# Substitutions in a minibinder against an Aspergillus HeLo domain protein

The target is a prion-inhibition and propagation HeLo domain-containing protein from Aspergillus.

Target sequence: MSFGFGVGDFLATLQLADDLKKRFAQAPSGFKAISGDVKSLWALLHDLNDVPAEGLSTTQKMELDIIVQRGREVLLEIEHKLSKYNVLAFASSDWKTKAVRAWSRVKWDPAEVDSMRSRITYCLSLWNLVMGKINQYEQYLLLVSLLLRSNIKSDLLRGDHR

Starting binder: DEKKKLEEELKELAKEFFERYKLVEEQSKKLQELVKKFDAEIKSGDGSGPAPTSPDMNELSKQISQSAKELSENIEKLKVVLSQLKEAEKKQ

Computed backbone of the complex, before any changes:
């Protein structure tokens, strides 16, 4: 599962995403949009952990590495801002009271929120690009395999890809 | 003739597959260009430039995901037609 970045850096990014997902799960509805973005980035990073390194092109590996790097950067900025207001993933029996109190103090500049949301969308978009290309190639190989097994002539394959 | 009609359907599905394949490539090129522009704007650090193109990237990303899903659906239809073709050959 290594993609040209250290295993430790990726694991730390997964842990950070896990932590932030837990913190945003306790957020009030006013933070719904960025909370959804963080949850999507969390899901992306966990799906990326399952991508086999074998068969990835150099370009694909580089693109996945960029996703992790940019994802880590935006997650660290979000974590820093939440920690500034002592917003944690509260686990005690009084977690609702603690979360309401902590989140009530959060005062984010809308422009900074928009910037962080755009940076998450960048990661999601690049992920969809990479996975779309992988899926496209896998479906092409499957088509060829099915046509060859059925004794369908290769004329369906000639001239169609240029 | 049932076999002949199934063979024509199979050819049509293959043509549709390659049309959607080309669409995914076109959409991917467009998204890659937007990604490069976005990355360049972030590196500049200049807040006076145009607003990020997040909505355009998000929309195009959804189009790529939908087109990839349609490729998969096309393959499933092709599997069904191939199964039907095998059954028609056995009944002859």

All structures and effects described here come from computation, not from experiment.

## Ile42 to Glu

With Ile42 to Glu in helix 1, the binder is predicted to bind less avidly. The isoleucine only grazes target Arg119, and glutamate might seem a natural partner for arginine, yet the mutant has no reliable bound structure. So faint a contact does not explain the loss. The starting binder remains the working design.

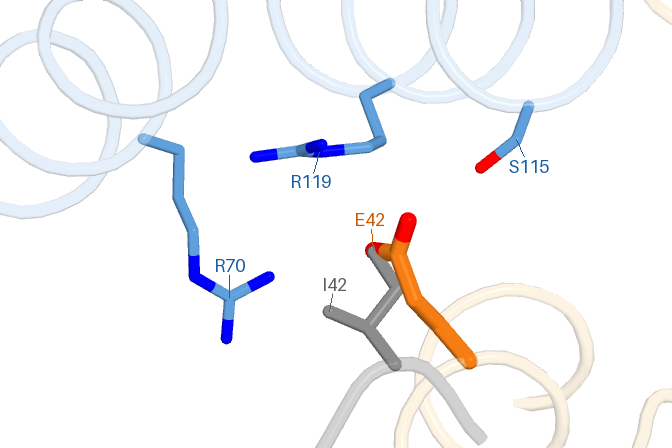
Ile42 to Glu near target Arg70, Ser115 and Arg119, with the old side chain gray, the new one orange and target residues blue. These views use one predicted model apiece and draw its polar contacts as dashes; the text goes by what most predictions agree on, which may be fewer bonds.

## Leu10 to Met

The binder with Leu10 to Met in helix 1 is a stronger predicted hit and becomes the working design. Leucine rests against target Leu147 and Ile152, while methionine keeps only Ile152. Its neighbors adjust: binder Lys11 and Ala14 leave target Leu156 for Ile152 and Leu147, respectively. The flexible, unbranched methionine may let the helix settle better on this hydrophobic patch.

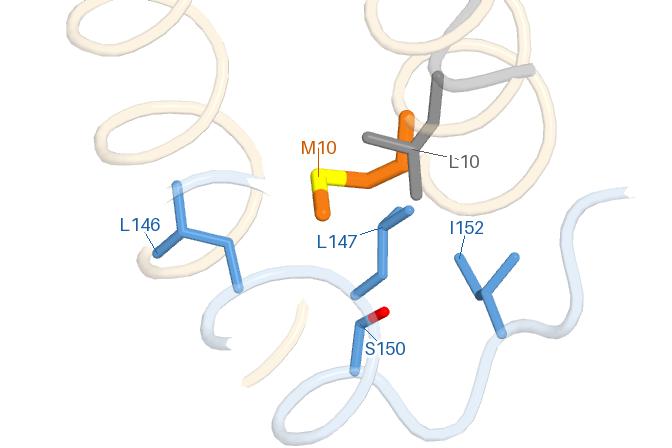
Leu10 to Met, with target Leu146, Leu147, Ser150 and Ile152.

## Phe18 to Lys, Tyr21 to Asn, Phe38 to His and Lys79 to Ala

For these substitutions together, predicted binding is far lower, and the mutant is dropped. In helix 1 of the working design, Phe18 lies against target Tyr140, Leu143 and Leu156, Tyr21 against Gln136 and Tyr140, and Phe38 against Ser118, Arg119 and Tyr122. Lys79, in helix 2, touches target Leu146. The mutant cannot be placed with confidence. Trading so much nonpolar surface for polar or smaller groups is a likely cause, but this mutant cannot apportion the blame.

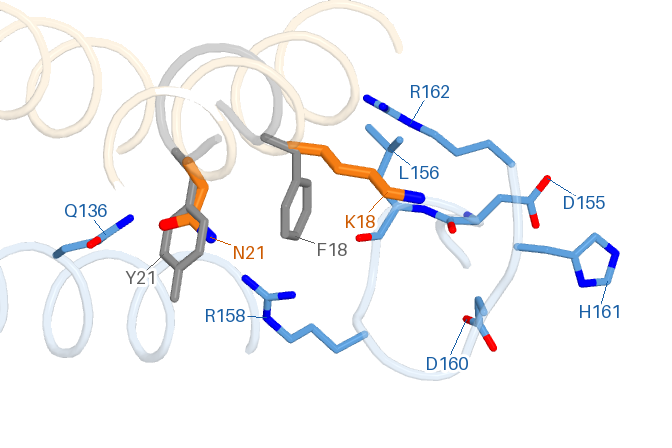
Phe18 to Lys and Tyr21 to Asn, overlaid on the earlier pose, with target residues including Gln136, Leu156 and Arg158.

## Glu7 to Arg, Asp39 to Leu, Ser54 to Tyr and Leu82 to Arg

For this mutant, the modelled strength of binding shrinks, so the working design stands. In helix 1, Arg7 trades contact with target Ile152 for a hydrogen bond to the Ser150 backbone, and Leu39 gives up aspartate's salt bridge to target Arg70 and hydrogen bond to Tyr122. In helix 2, Tyr54 covers target Ser118 and Thr121 but loses the hydrogen bond to Ser118. Arg82 hydrogen-bonds to target Ser150 while bringing positive charge close to Arg149. The lost salt bridge and the repulsion are both plausible costs, though neither is isolated.

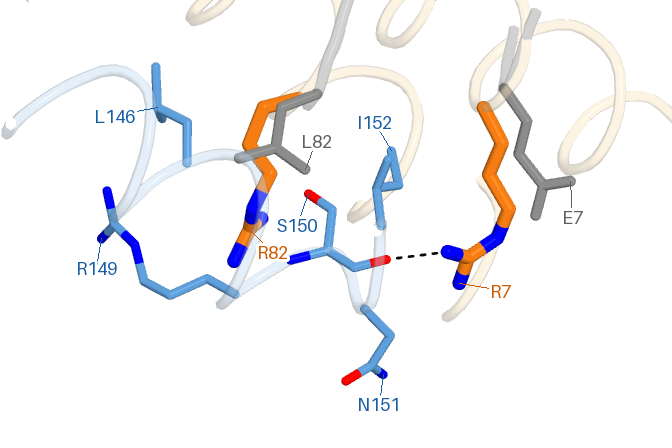
Leu82 to Arg and Glu7 to Arg, with target Leu146, Arg149, Ser150, Asn151 and Ile152.

## Phe18 to Lys

Binding after Phe18 to Lys alone is predicted to be much weaker, and phenylalanine stays. With the ring gone from target Tyr140, Leu143 and Leu156, no dependable complex emerges. A charged amine presumably suits this hydrophobic site poorly. The substitution could by itself account for the earlier loss in the mutant that contained it.

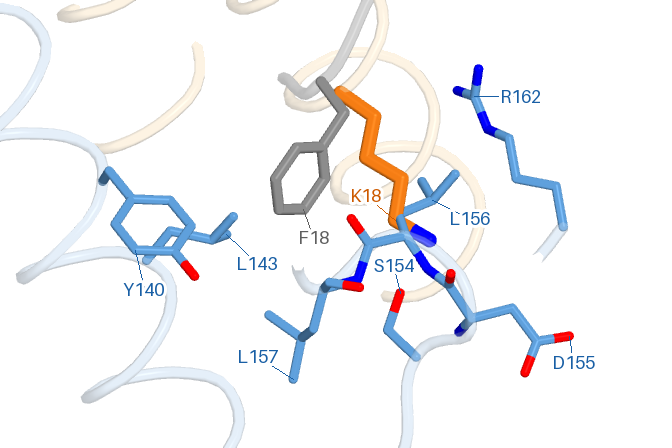
Phe18 to Lys, overlaid on the earlier pose, with target residues including Tyr140, Leu143 and Leu156.

## Lys22 to Leu

The bottom line on Lys22 to Leu in helix 1 is that predicted binding is essentially unaffected. Neither side chain keeps a lasting contact with the target, so the added hydrophobicity probably has nothing to act on. Lysine is retained.

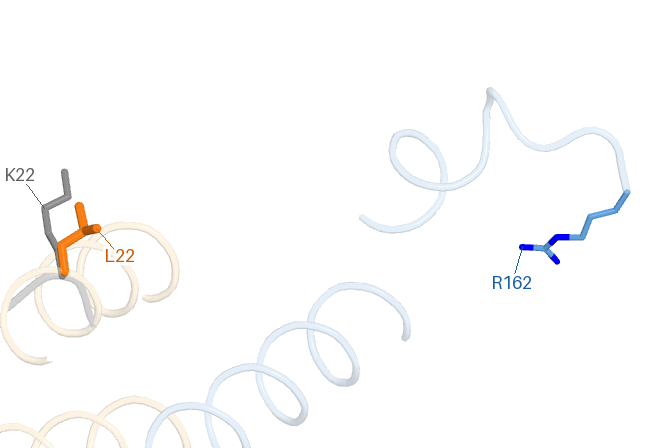
Lys22 to Leu, with target Arg162.

## Glu7 to Leu, Phe18 to Trp, Glu19 to Asp and Ser65 to Gly

With these substitutions, the binder is expected to hold the target less avidly, and none is carried forward. Trp18 keeps target Tyr140 and Leu143, extends to Leu157, Arg158 and Gly159, and hydrogen-bonds to the Leu156 backbone. However, Leu7 loses target Ile152, and Gly65 in helix 2 loses a light touch on target Asn128. Position 19 stays off the interface. Glycine tends to destabilize helices, which could offset any benefit from the larger ring.

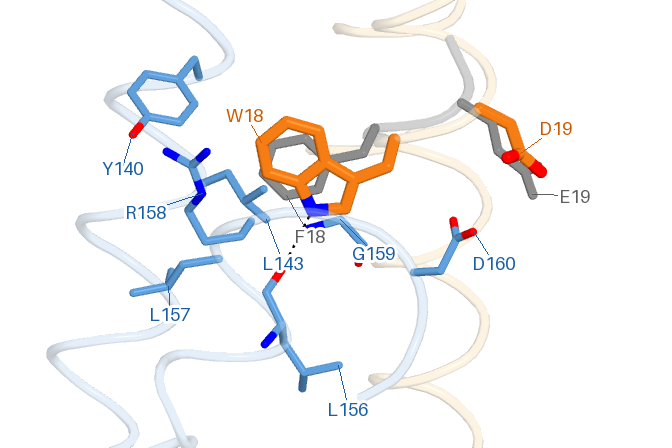
Phe18 to Trp and Glu19 to Asp, with target Tyr140, Leu143 and Leu156 through Asp160.

## Tyr21 to Ser

The binder with Tyr21 to Ser in helix 1 is a comparable predicted hit, and the working design keeps tyrosine. Serine loses the ring's packing on target Gln136 and Tyr140, but preserves the backbone hydrogen bond to Gln136 and adds one from its hydroxyl. The polar contact may compensate, or the ring may contribute little.

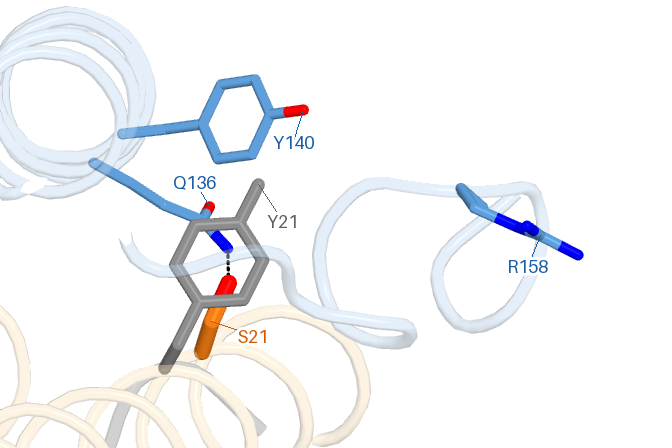
Tyr21 to Ser, with target Gln136, Tyr140 and Arg158.

## Ser72 to Asn

For Ser72 to Asn in helix 2, computed binding is higher, and this mutant becomes the working design. Serine merely brushes target Gln139. Asparagine reaches farther, lying against Gln139 and hydrogen-bonding to target Asn135. An amide can both donate and accept hydrogen bonds, which likely suits this amide-rich surface.

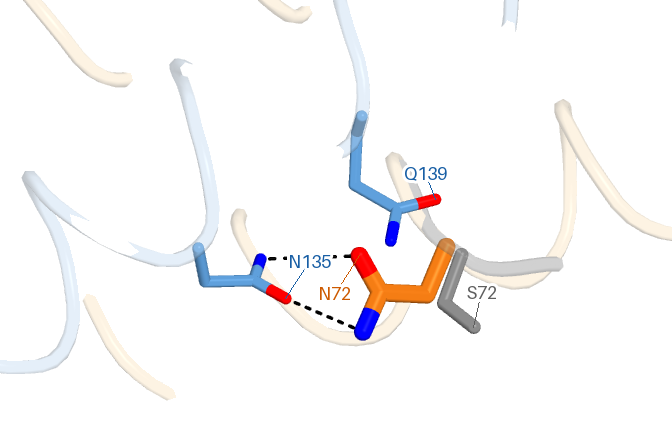
Ser72 to Asn, with target Asn135 and Gln139.

## Glu7 to Tyr, Phe18 to Trp, Ser61 to Met and Leu82 to Asp

For this mutant, the predicted strength of binding grows, and all four substitutions enter the working design. Tyr7 only skims target Ser150 and Ile152. Trp18 again spans target Tyr140, Leu143 and Leu157 through Gly159, with its hydrogen bond to the Leu156 backbone. In helix 2, Met61 exchanges serine's hydrogen bond to target Asn128 for packing along Leu124, Ser125 and Asn128. Asp82 stays against target Leu146 and Arg149, adding a salt bridge to Arg149 and a hydrogen bond to Ser150.

No single substitution can claim the gain. Trp18 has now appeared in both a weaker and a stronger predicted binder, so its companions matter.

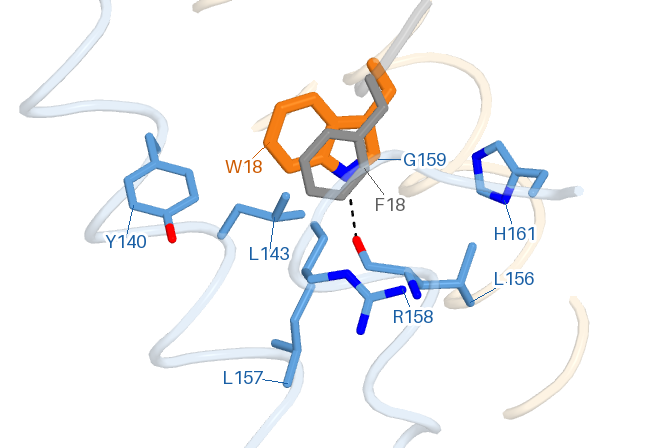
Phe18 to Trp, with target Tyr140, Leu143, Leu156 through Gly159, and His161.

## Asp82 to Leu

Binding after Asp82 to Leu is modelled as far weaker, so aspartate stays. Leucine can form neither the salt bridge to target Arg149 nor the side-chain hydrogen bond to Ser150, and the binder no longer docks convincingly. Yet earlier designs dock with leucine here. The polar contacts therefore seem important in the present background, a dependence the contacts alone do not explain.

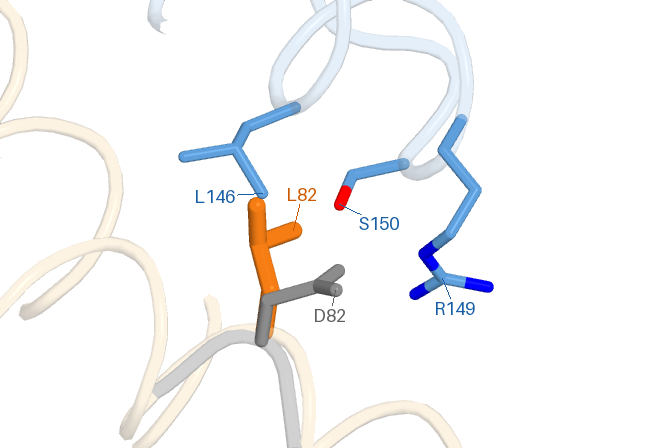
Asp82 to Leu, overlaid on the earlier pose, with target Leu146, Arg149 and Ser150.

## Trp18 to Lys

The verdict on Trp18 to Lys is poorer predicted binding, and tryptophan is kept. Lysine retains only a glancing contact with target Leu156, losing the broad packing and the backbone hydrogen bond. Binder Asn72 also parts from target Asn135 and Gln139. Lysine has now fallen short of both aromatic residues, suggesting that this site needs a large ring.

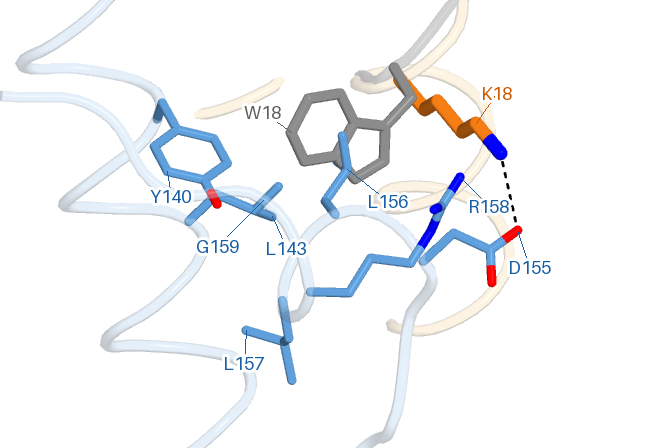
Trp18 to Lys, with target Tyr140, Leu143 and Asp155 through Gly159.

## Tyr7 to Leu, Lys11 to Glu, Lys22 to Asn and Phe38 to Tyr

With these helix 1 substitutions, the binder is expected to bind about as before, and they are not adopted. Leu7 is as marginal as tyrosine, and Asn22 stays clear of the target. Glu11 touches target Ile152 and Leu156 as lysine does, despite the reversed charge. Tyr38 preserves the ring contacts with target Ser118, Arg119 and Tyr122. The salt bridge from binder Asp39 to target Arg70 disappears without a net penalty, so it may be dispensable.

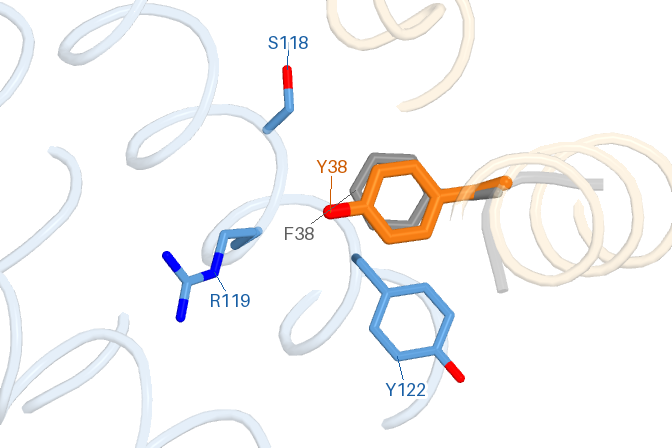
Phe38 to Tyr, with target Ser118, Arg119 and Tyr122.

## Ile75 to Val

The binder with Ile75 to Val in helix 2 is a similar hit in the predictions, and isoleucine remains. Valine, shorter by one carbon, still meets target Gln139 and Leu142 but no longer reaches Leu143. That contact appears to add little.

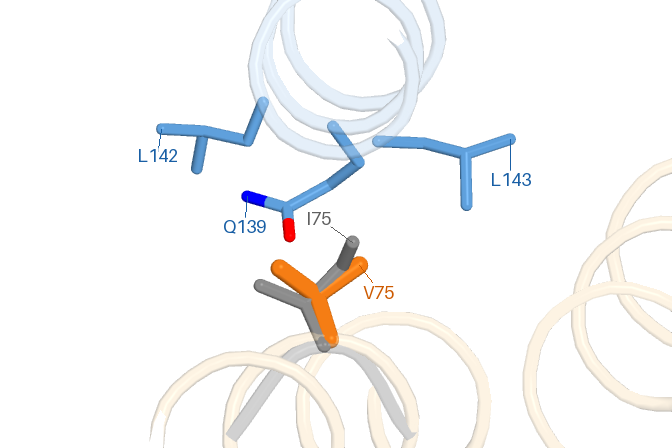
Ile75 to Val, with target Gln139, Leu142 and Leu143.

## Met57 to Glu

For Met57 to Glu in helix 2, predicted binding is much lower, and methionine is retained. Methionine rests on target Thr121, whereas the glutamate mutant finds no trustworthy binding position. The loss is large for so modest a contact, perhaps because a carboxylate would be partly buried without a countercharge.

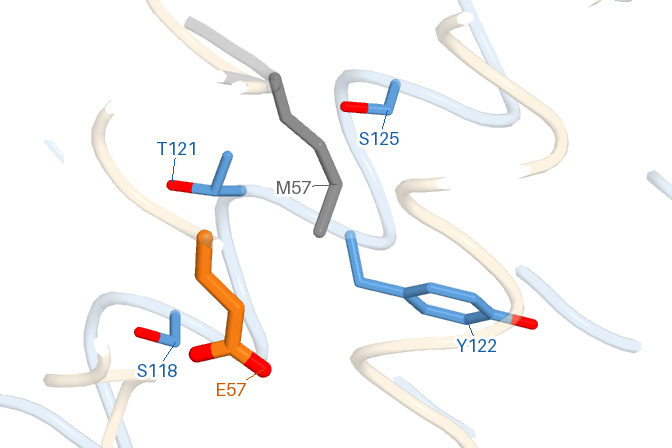
Met57 to Glu, overlaid on the earlier pose, with target Ser118, Thr121, Tyr122 and Ser125.

## What the target wants from a binder

The best design carries Tyr7, Met10, Trp18, Met61, Asn72 and Asp82. It is predicted to bind far better than the starting binder, with a confidently modelled interface.

Final binder: DEKKKLYEEMKELAKEFWERYKLVEEQSKKLQELVKKFDAEIKSGDGSGPAPTSPDMNELMKQISQSAKELNENIEKLKVVDSQLKEAEKKQ

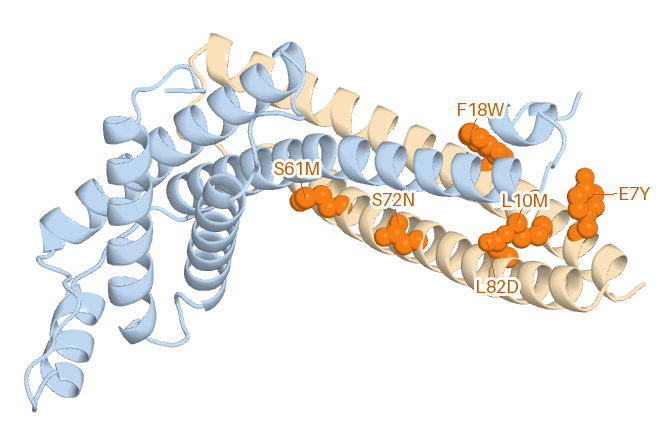
The final complex, with the target pale blue, the binder pale orange and the side chains that differ from the start as orange spheres.

On helix 1, the predictions favor a large aromatic at binder position 18, against target Tyr140, Leu143 and the stretch from Leu156 to Gly159, and methionine at 10, beside target Ile152. On helix 2, they favor methionine at 57 over target Thr121, asparagine at 72 facing target Asn135 and Gln139, and, in the final background, aspartate at 82 paired with target Arg149 and Ser150. Met61 and a ring at 38 fit the modelled interface, though neither is tested alone.

Binder positions 21, 22 and 75 tolerate the substitutions tried. The predictions argue against lysine at 18, glutamate at 42 or 57, and a return to leucine at 82. More tentatively, they discourage adding positive charge beside target Arg149.